Scientist: The target is a type I secretion C-terminal target domain-containing protein from Hyphomicrobiales, possibly just one domain of it.

Target sequence: DTITDFSAAQGDRIDLSQIDANTTVGGNQDFTFLGTAAFTGHAGELRETAVAGGYLVSGDLNGDGVSDFQLMVNTSAALHADSFFL

Starting minibinder: QWEERPPADVRLSPGISLSEPPPGPDGRVEVFYRRERNRTAAILVLRDRSGRPARVILYLVREDSAGRSTLTARAFKTVEEARRRAEAFLRQ

A model of the two together, with the target as the first chain:
Amino acid sequence: DTITDFSAAQGDRIDLSQIDANTTVGGNQDFTFLGTAAFTGHAGELRETAVAGGYLVSGDLNGDGVSDFQLMVNTSAALHADSFFL
Amino acid sequence: QWEERPPADVRLSPGISLSEPPPGPDGRVEVFYRRERNRTAAILVLRDRSGRPARVILYLVREDSAGRSTLTARAFKTVEEARRRAEAFLRQ
């Protein structure tokens, strides 16, 4: 069995452009990607945490500092902003 | 054919699986999953202590003939709206 990891180089993408990253403002707002930094309490933040096998990608949509969604991304390459459409 | 699944059992696309957000001690997470051919939809519902949906996130995945996948995520105010969008997506 061959298990395919996530690979932006092979064309895999995570499209978050359809999430309104800040529900306190009208229209569709973009996420701010924090890399590994902690949430700051502002809505519309996306961060990643390195874990075994890849990264846990987390988003805070309402600014309470608690993730509203999380994805586990199995990958051998670092996740950078170009892995996402924000 | 929506199936409720534990979040840890949901594989959305190659190399991407759903992870449960850290709920407060009184919150709960439900995930509903459906796949039609090359399209997958998952609805994550985070409910607060009163049982109201505090967060509704829809994940949609399309795989192309080369095996490449695009995952999109979208927030909704209600589970019903998310389900309607998911069903439209799955019929394409």
């Amino acid at each position: 069995d061959t298990i395919t990891d996530f690979s932006a180089a092979q064309g895999d993408r995570i499209d978050l452009s359809q999430i309104d990253a800040n529900t306190t403002v009208g229209g569709n707002q973009d996420f701010t990607f924090l890399g590994t930094a902690a949430f700051t309490g502002h809505a519309g933040e996306l961060r990643e945490t390195a874990v075994a096998g890849g990264y846990l990608v987390s988003g805070d949509l309402n600014g309470d500092g608690v993730s509203d969604f999380q994805l586990m991304v199995n990958t051998s390459a670092a996740l950078h902003a170009d892995s996402f459409f924000l | 054919q929506w199936e409720e699944r534990p979040p840890a059992d949901v594989r959305l696309s190659p190399g991407i699986s759903l992870s449960e957000p850290p709920p407060g001690p009184d919150g709960r997470v439900e995930v509903f999953y459906r796949r039609e051919r090359n399209r997958t939809a998952a609805i994550l519902v985070l409910r607060d202590r009163s049982g109201r949906p505090a967060r509704v996130i829809l994940y949609l995945v399309r795989e192309d003939s080369a095996g490449r996948s695009t995952l999109t995520a979208r927030a909704f105010k209600t589970v019903e709206e998310a389900r309607r969008r998911a069903e439209a997506f799955l019929r394409q």

Colleague: Every structure and effect on binding here is computed, not measured.

Scientist: The first candidate has S19T and E20S. The binder's Ser19 pairs backbones with the target's Gln70, which its Glu20 only grazes. What happens?

Colleague: The pair is predicted to be harmless but no help, so the starting design stays. Thr19 touches the target's Gln70 and Leu71 but loses the backbone bond, perhaps an even trade.

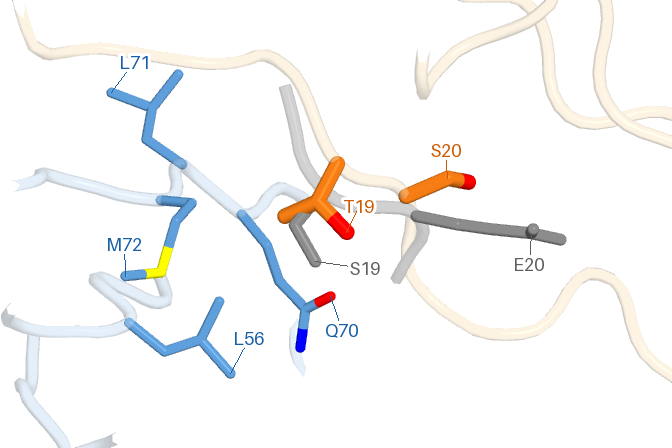
S19T and E20S near the target's Gln70 and Leu71, with old side chains gray, new ones orange and target residues blue. Here and below, any dashes link polar atoms that lie close in one sampled model; the text follows the consensus of the predictions, so the two can differ.

Scientist: What about I16F and T72H? Ile16 nestles against the target's Phe6, Ile14, Leu71 and Val73, and Thr72 against its Asp15.

Colleague: They are predicted to be very harmful, and no reliable complex emerges. A phenyl ring may overfill that hydrophobic pocket, though His72 could share the blame.

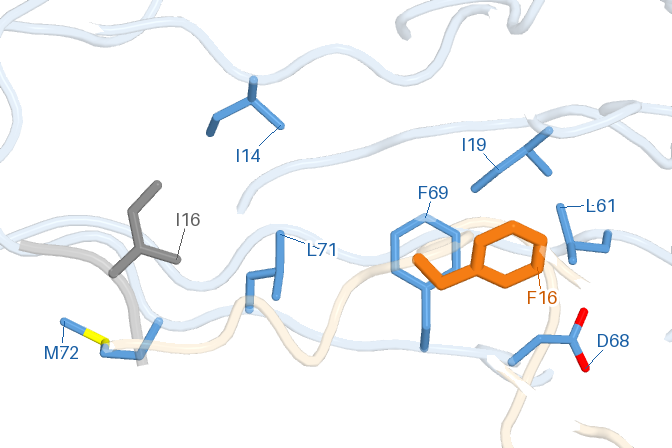
I16F, laid onto the earlier pose, near the target's Ile14 and Leu71.

Scientist: Take S19H, P21V and I57F. Ser19 meets the target's Gln70, Pro21 its Asp68 and Phe69, and Ile57 its Phe69.

Colleague: This combination is predicted to be helpful and becomes the best design so far. His19 reaches the target's Leu56 and hydrogen-bonds to Gln70, which Val21 also touches. Phe57 spans the target's Ile19, Leu61 and Phe69. Wider hydrophobic coverage probably contributes, but the credit can't be divided.

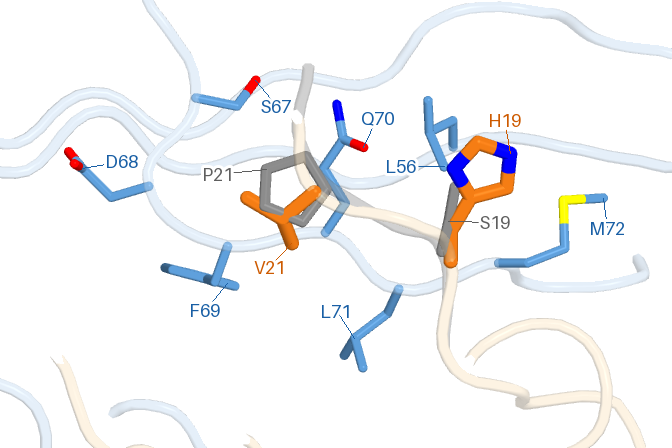
S19H and P21V beside the target's Leu56, Asp68, Phe69 and Gln70.

Scientist: And F57L, S69V and T72I on top of that? Phe57 covers that patch, Ser69 makes backbone bonds with the target's Asp12 and Arg13, and Thr72 touches its Asp15.

Colleague: Together they are predicted to be harmful, so none is kept. Val69 retains the bonds and Ile72 adds the target's Gln18, but Leu57 only skims the patch and His19 loses its Gln70 hydrogen bond. The lost ring is a likely cause.

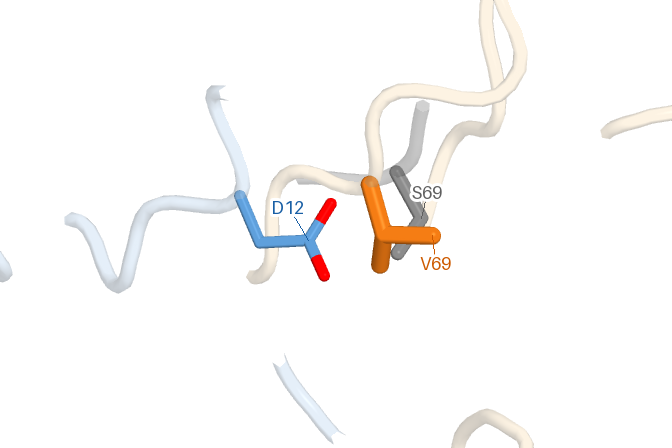
S69V beside the target's Asp12.

Scientist: Suppose S69V, at that same backbone pairing, comes with Y59F. Tyr59 rests on the target's Leu71.

Colleague: That is predicted to be helpful, giving a new best design so far. Phe59 contacts both Phe69 and Leu71 of the target, while Val69 keeps its bonds. Shedding a hydroxyl may suit this greasy surface, and valine favors strands, so either could contribute.

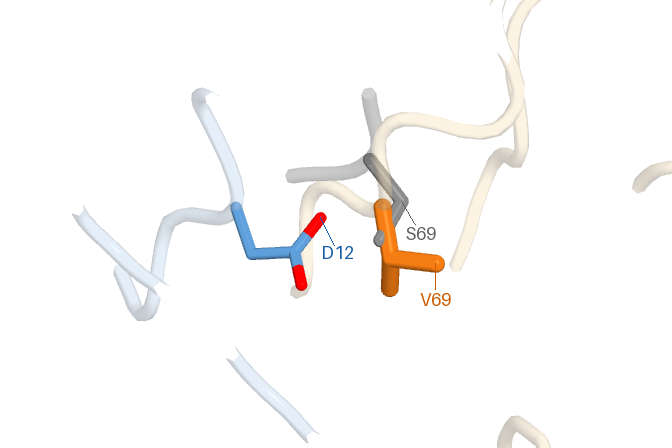
S69V next to the target's Asp12.

Scientist: How do P14G and G15S fare? Pro14 leans on the target's Thr4, and Gly15 pairs backbones with its Asn74.

Colleague: They are predicted to be helpful, and both join the best design so far. Gly14 forms a backbone bond with Thr4, and Ser15 keeps Asn74 while adding the target's Asp5 and Phe6. The binder's Arg35 also gains a salt bridge to the target's Asp1. Glycine's flexibility and backbone NH, which proline lacks, may let the loop settle.

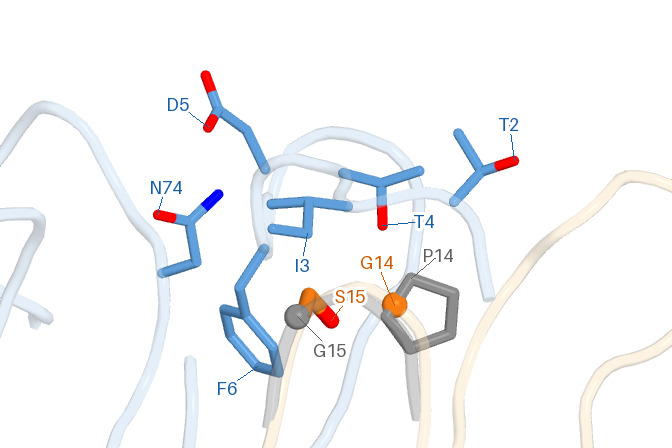
P14G and G15S along the target's Thr4, Asp5, Phe6 and Asn74.

Scientist: Consider F59R and R68L. Phe59 lies on the target's Phe69 and Leu71, and Arg68 on its Gln10 and Gly11.

Colleague: This candidate is predicted to be severely harmful, with no dependable binding arrangement. Putting a charge into the hydrophobic contact at 59 is the likelier culprit, though it isn't isolated.

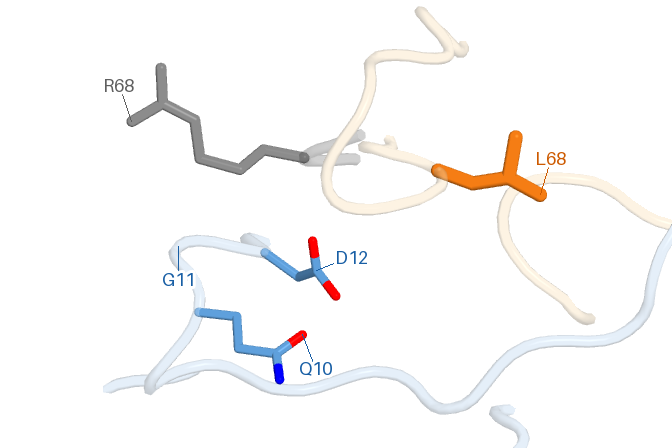
R68L, superimposed on the earlier pose, near the target's Gln10, Gly11 and Asp12.

Scientist: What of S17T and G24P? Ser17 pairs backbones with the target's Met72, and Gly24 has no lasting partner.

Colleague: Their predicted effect is neutral, and neither is adopted. Thr17 makes the same bond and Pro24 still has no steady contact, which probably explains it.

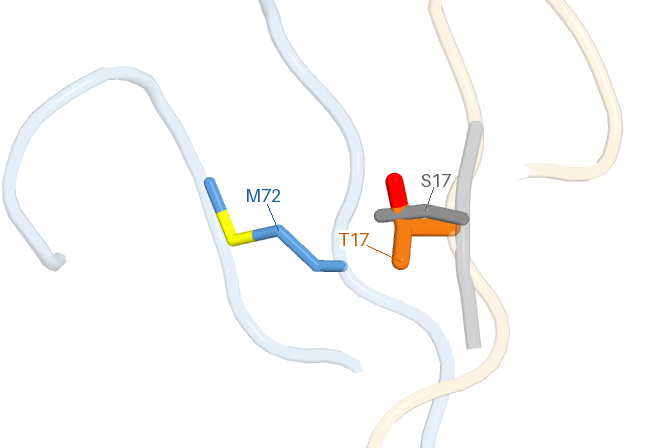
S17T beside the target's Met72.

Scientist: Then R68F and A73L? Arg68 touches the target's Gln10 and Gly11, while Ala73 pairs backbones with its Asp15 and touches its Ile19.

Colleague: Harmless is the prediction, with no gain to carry forward. Phe68 keeps the same neighbors, suggesting that charge is dispensable there. Leu73 adds the target's Leu16 and Phe69, and the contacts don't explain why that brings no benefit.

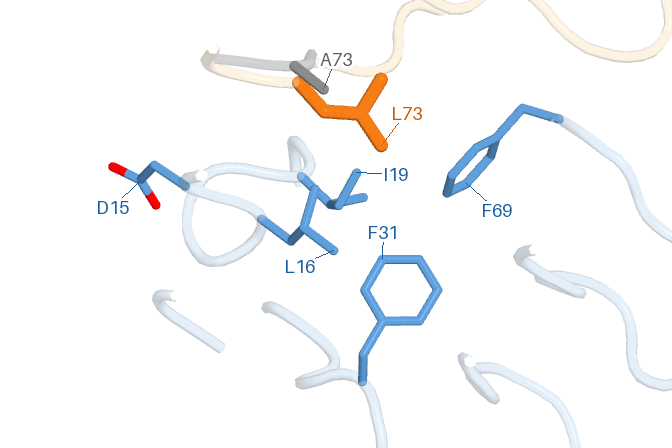
A73L among the target's Asp15, Leu16, Ile19 and Phe69.

Scientist: Here are E20Q and V69L. Glu20 now has a backbone bond to the target's Gln70, and Val69 bonds with its Asp12 and Arg13.

Colleague: These are predicted to be neutral, leaving the best design so far unchanged. Leu69 adds packing against the target's Phe6 and Asp12, while Gln20 loses its bond. The effects may cancel.

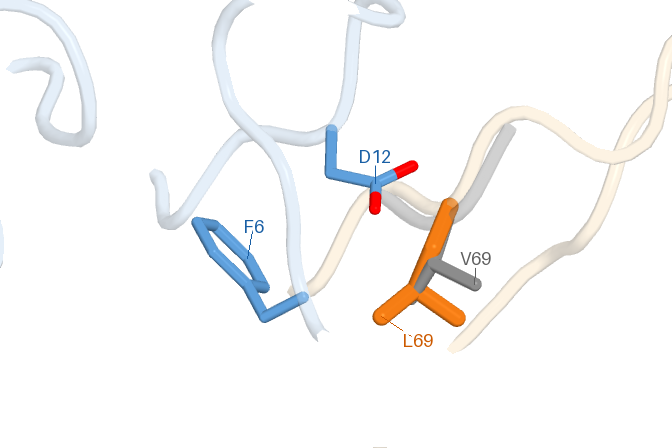
V69L by the target's Phe6 and Asp12.

Scientist: How about S15G, V69S and L71V? Ser15 contacts the target's Asp5, Phe6 and Asn74, and Val69 its Asp12 and Arg13. The binder's Leu71 pairs backbones with Arg13 and Asp15 and presses against the target's Ile14 and Leu71.

Colleague: The set is predicted to be harmful and is dropped. Backbone pairing survives at all three positions, but Gly15 and Val71 lose their packing, and the Arg35 salt bridge disappears. Backbone bonds alone seem insufficient.

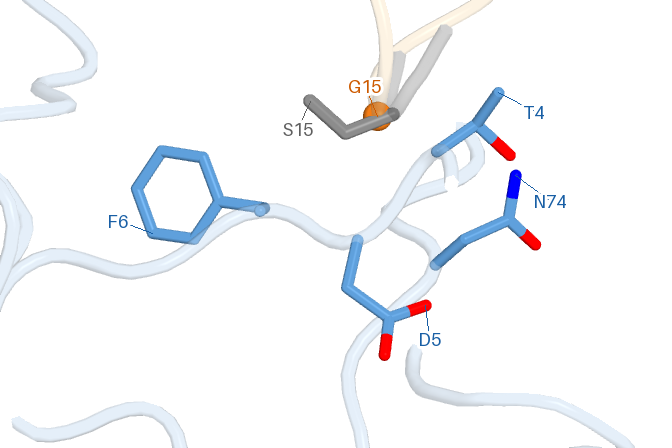
S15G near the target's Thr4, Asp5, Phe6 and Asn74.

Scientist: And L71V with G14P? The binder's Leu71 has those same partners, and Gly14 bonds to the target's Thr4 backbone.

Colleague: This too is predicted to be harmful. Pro14 touches Thr4 without the bond, and Val71 again appears too short to reach the target's Ile14 and Leu71. Either loss could matter.

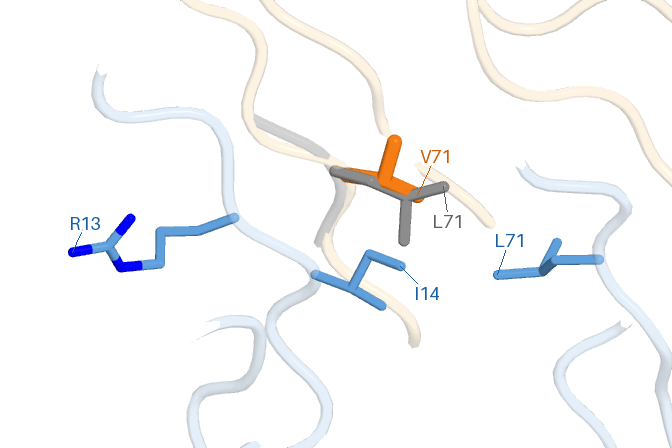
L71V facing the target's Arg13, Ile14 and Leu71.

Scientist: What do F57N and V69Y do? Phe57 covers the target's Ile19, Leu61, Asp68 and Phe69, and Val69 bonds with its Asp12 and Arg13.

Colleague: They are predicted to be very harmful. Tyr69 adds the contacts that the tolerated leucine made, whereas Asn57 scarcely reaches the target's Ile19. A small polar side chain probably leaves the patch uncovered, although tyrosine's bulk may also count.

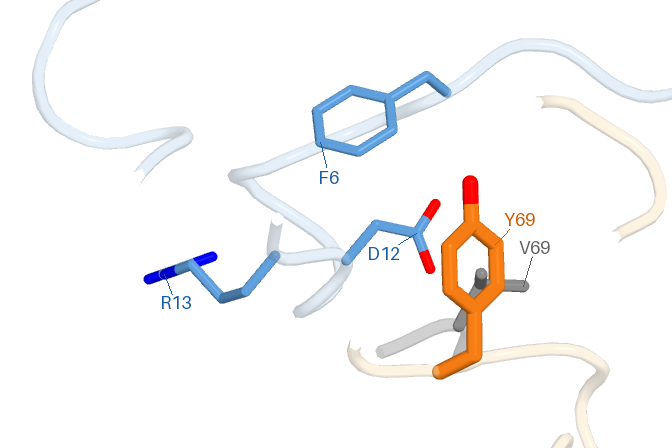
V69Y near the target's Phe6, Asp12 and Arg13.

Scientist: Take S15D, V21R and P22N. Ser15 meets the target's Asp5, Phe6 and Asn74, Val21 its Phe69 and Gln70, and Pro22 its Val66.

Colleague: The prediction is strongly harmful. Asp15 in the binder keeps its contacts but sits near the target's Asp12, Arg21 only brushes Gln70, and Asn22 has no steady partner. Charge repulsion and lost nonpolar packing plausibly combine.

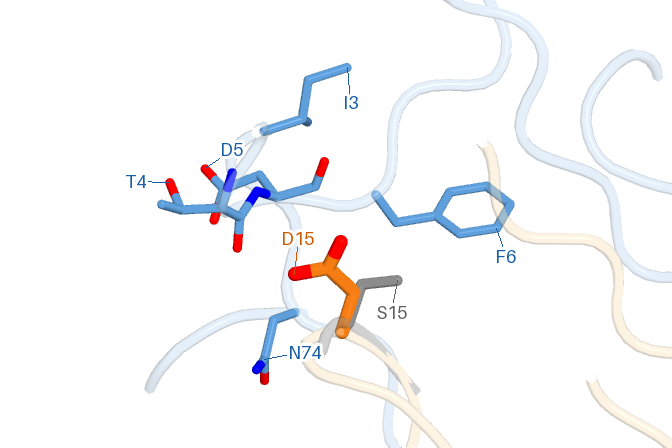
S15D beside the target's Asp5, Phe6 and Asn74.

Scientist: What if S17T and G24P come with A75S? Ser17 bonds with the target's Met72, Gly24 is free, and Ala75 grazes the target's Ile19.

Colleague: All together they are predicted to be harmless, without improvement. Thr17 and Pro24 behave as before, while Ser75 touches Ile19 and bonds to the target's Gln18 and Asp20 backbones. Losing the Arg35 salt bridge may offset that.

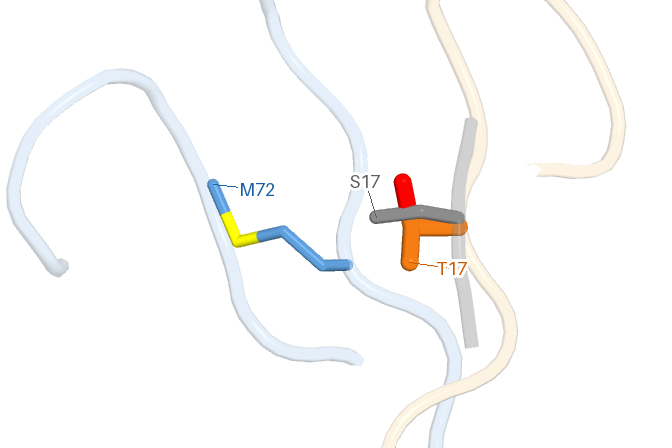
S17T next to the target's Met72.

Scientist: And I16A with E20R? Ile16 sits among the target's Phe6, Ile14 and Leu71, and Glu20 bonds to its Gln70.

Colleague: That pair is predicted to be highly harmful. Ala16 only grazes the target's Met72, and Arg20 loses its bond. Since serine and glutamine were tolerated at 20, the emptied pocket is the likelier cause.

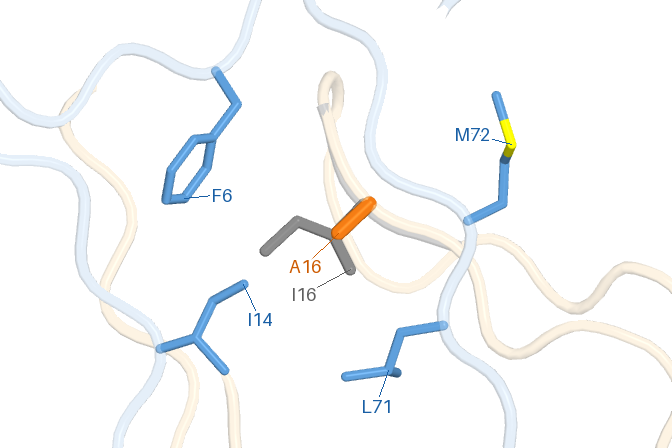
I16A by the target's Phe6, Ile14, Leu71 and Met72.

Scientist: Which design is best overall?

Colleague: The one carrying P14G, G15S, S19H, P21V, I57F, Y59F and S69V, which is predicted to bind far better than the start.

Final sequence: QWEERPPADVRLSGSISLHEVPPGPDGRVEVFYRRERNRTAAILVLRDRSGRPARVFLFLVREDSAGRVTLTARAFKTVEEARRRAEAFLRQ

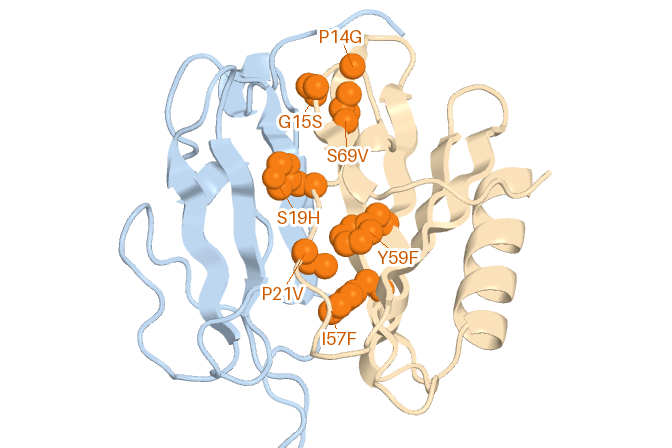
The final complex, with the target pale blue, the binder pale orange and side chains that differ from the start as orange spheres.

Scientist: What does this target want from a binder?

Colleague: The predictions favor backbone pairing along two target edges, with binder positions 15, 17 and 19 against Asn74, Met72 and Gln70, and 69, 71 and 73 against Arg13 and Asp15. Between them, they favor well-fitted hydrophobic side chains: isoleucine at 16 and leucine at 71 against the target's Ile14 and Leu71, and phenylalanines at 57 and 59 around its Phe69. In the binder's loops, they favor Gly14, Ser15, His19, Val21 and Pro22, while positions 17, 24 and 68 show some latitude.

Because the substitutions came in groups, the cautions are inferences: avoid resizing 16, shrinking 57 or 71, placing charged or polar groups on the hydrophobic patch, and setting an acid near the target's Asp12.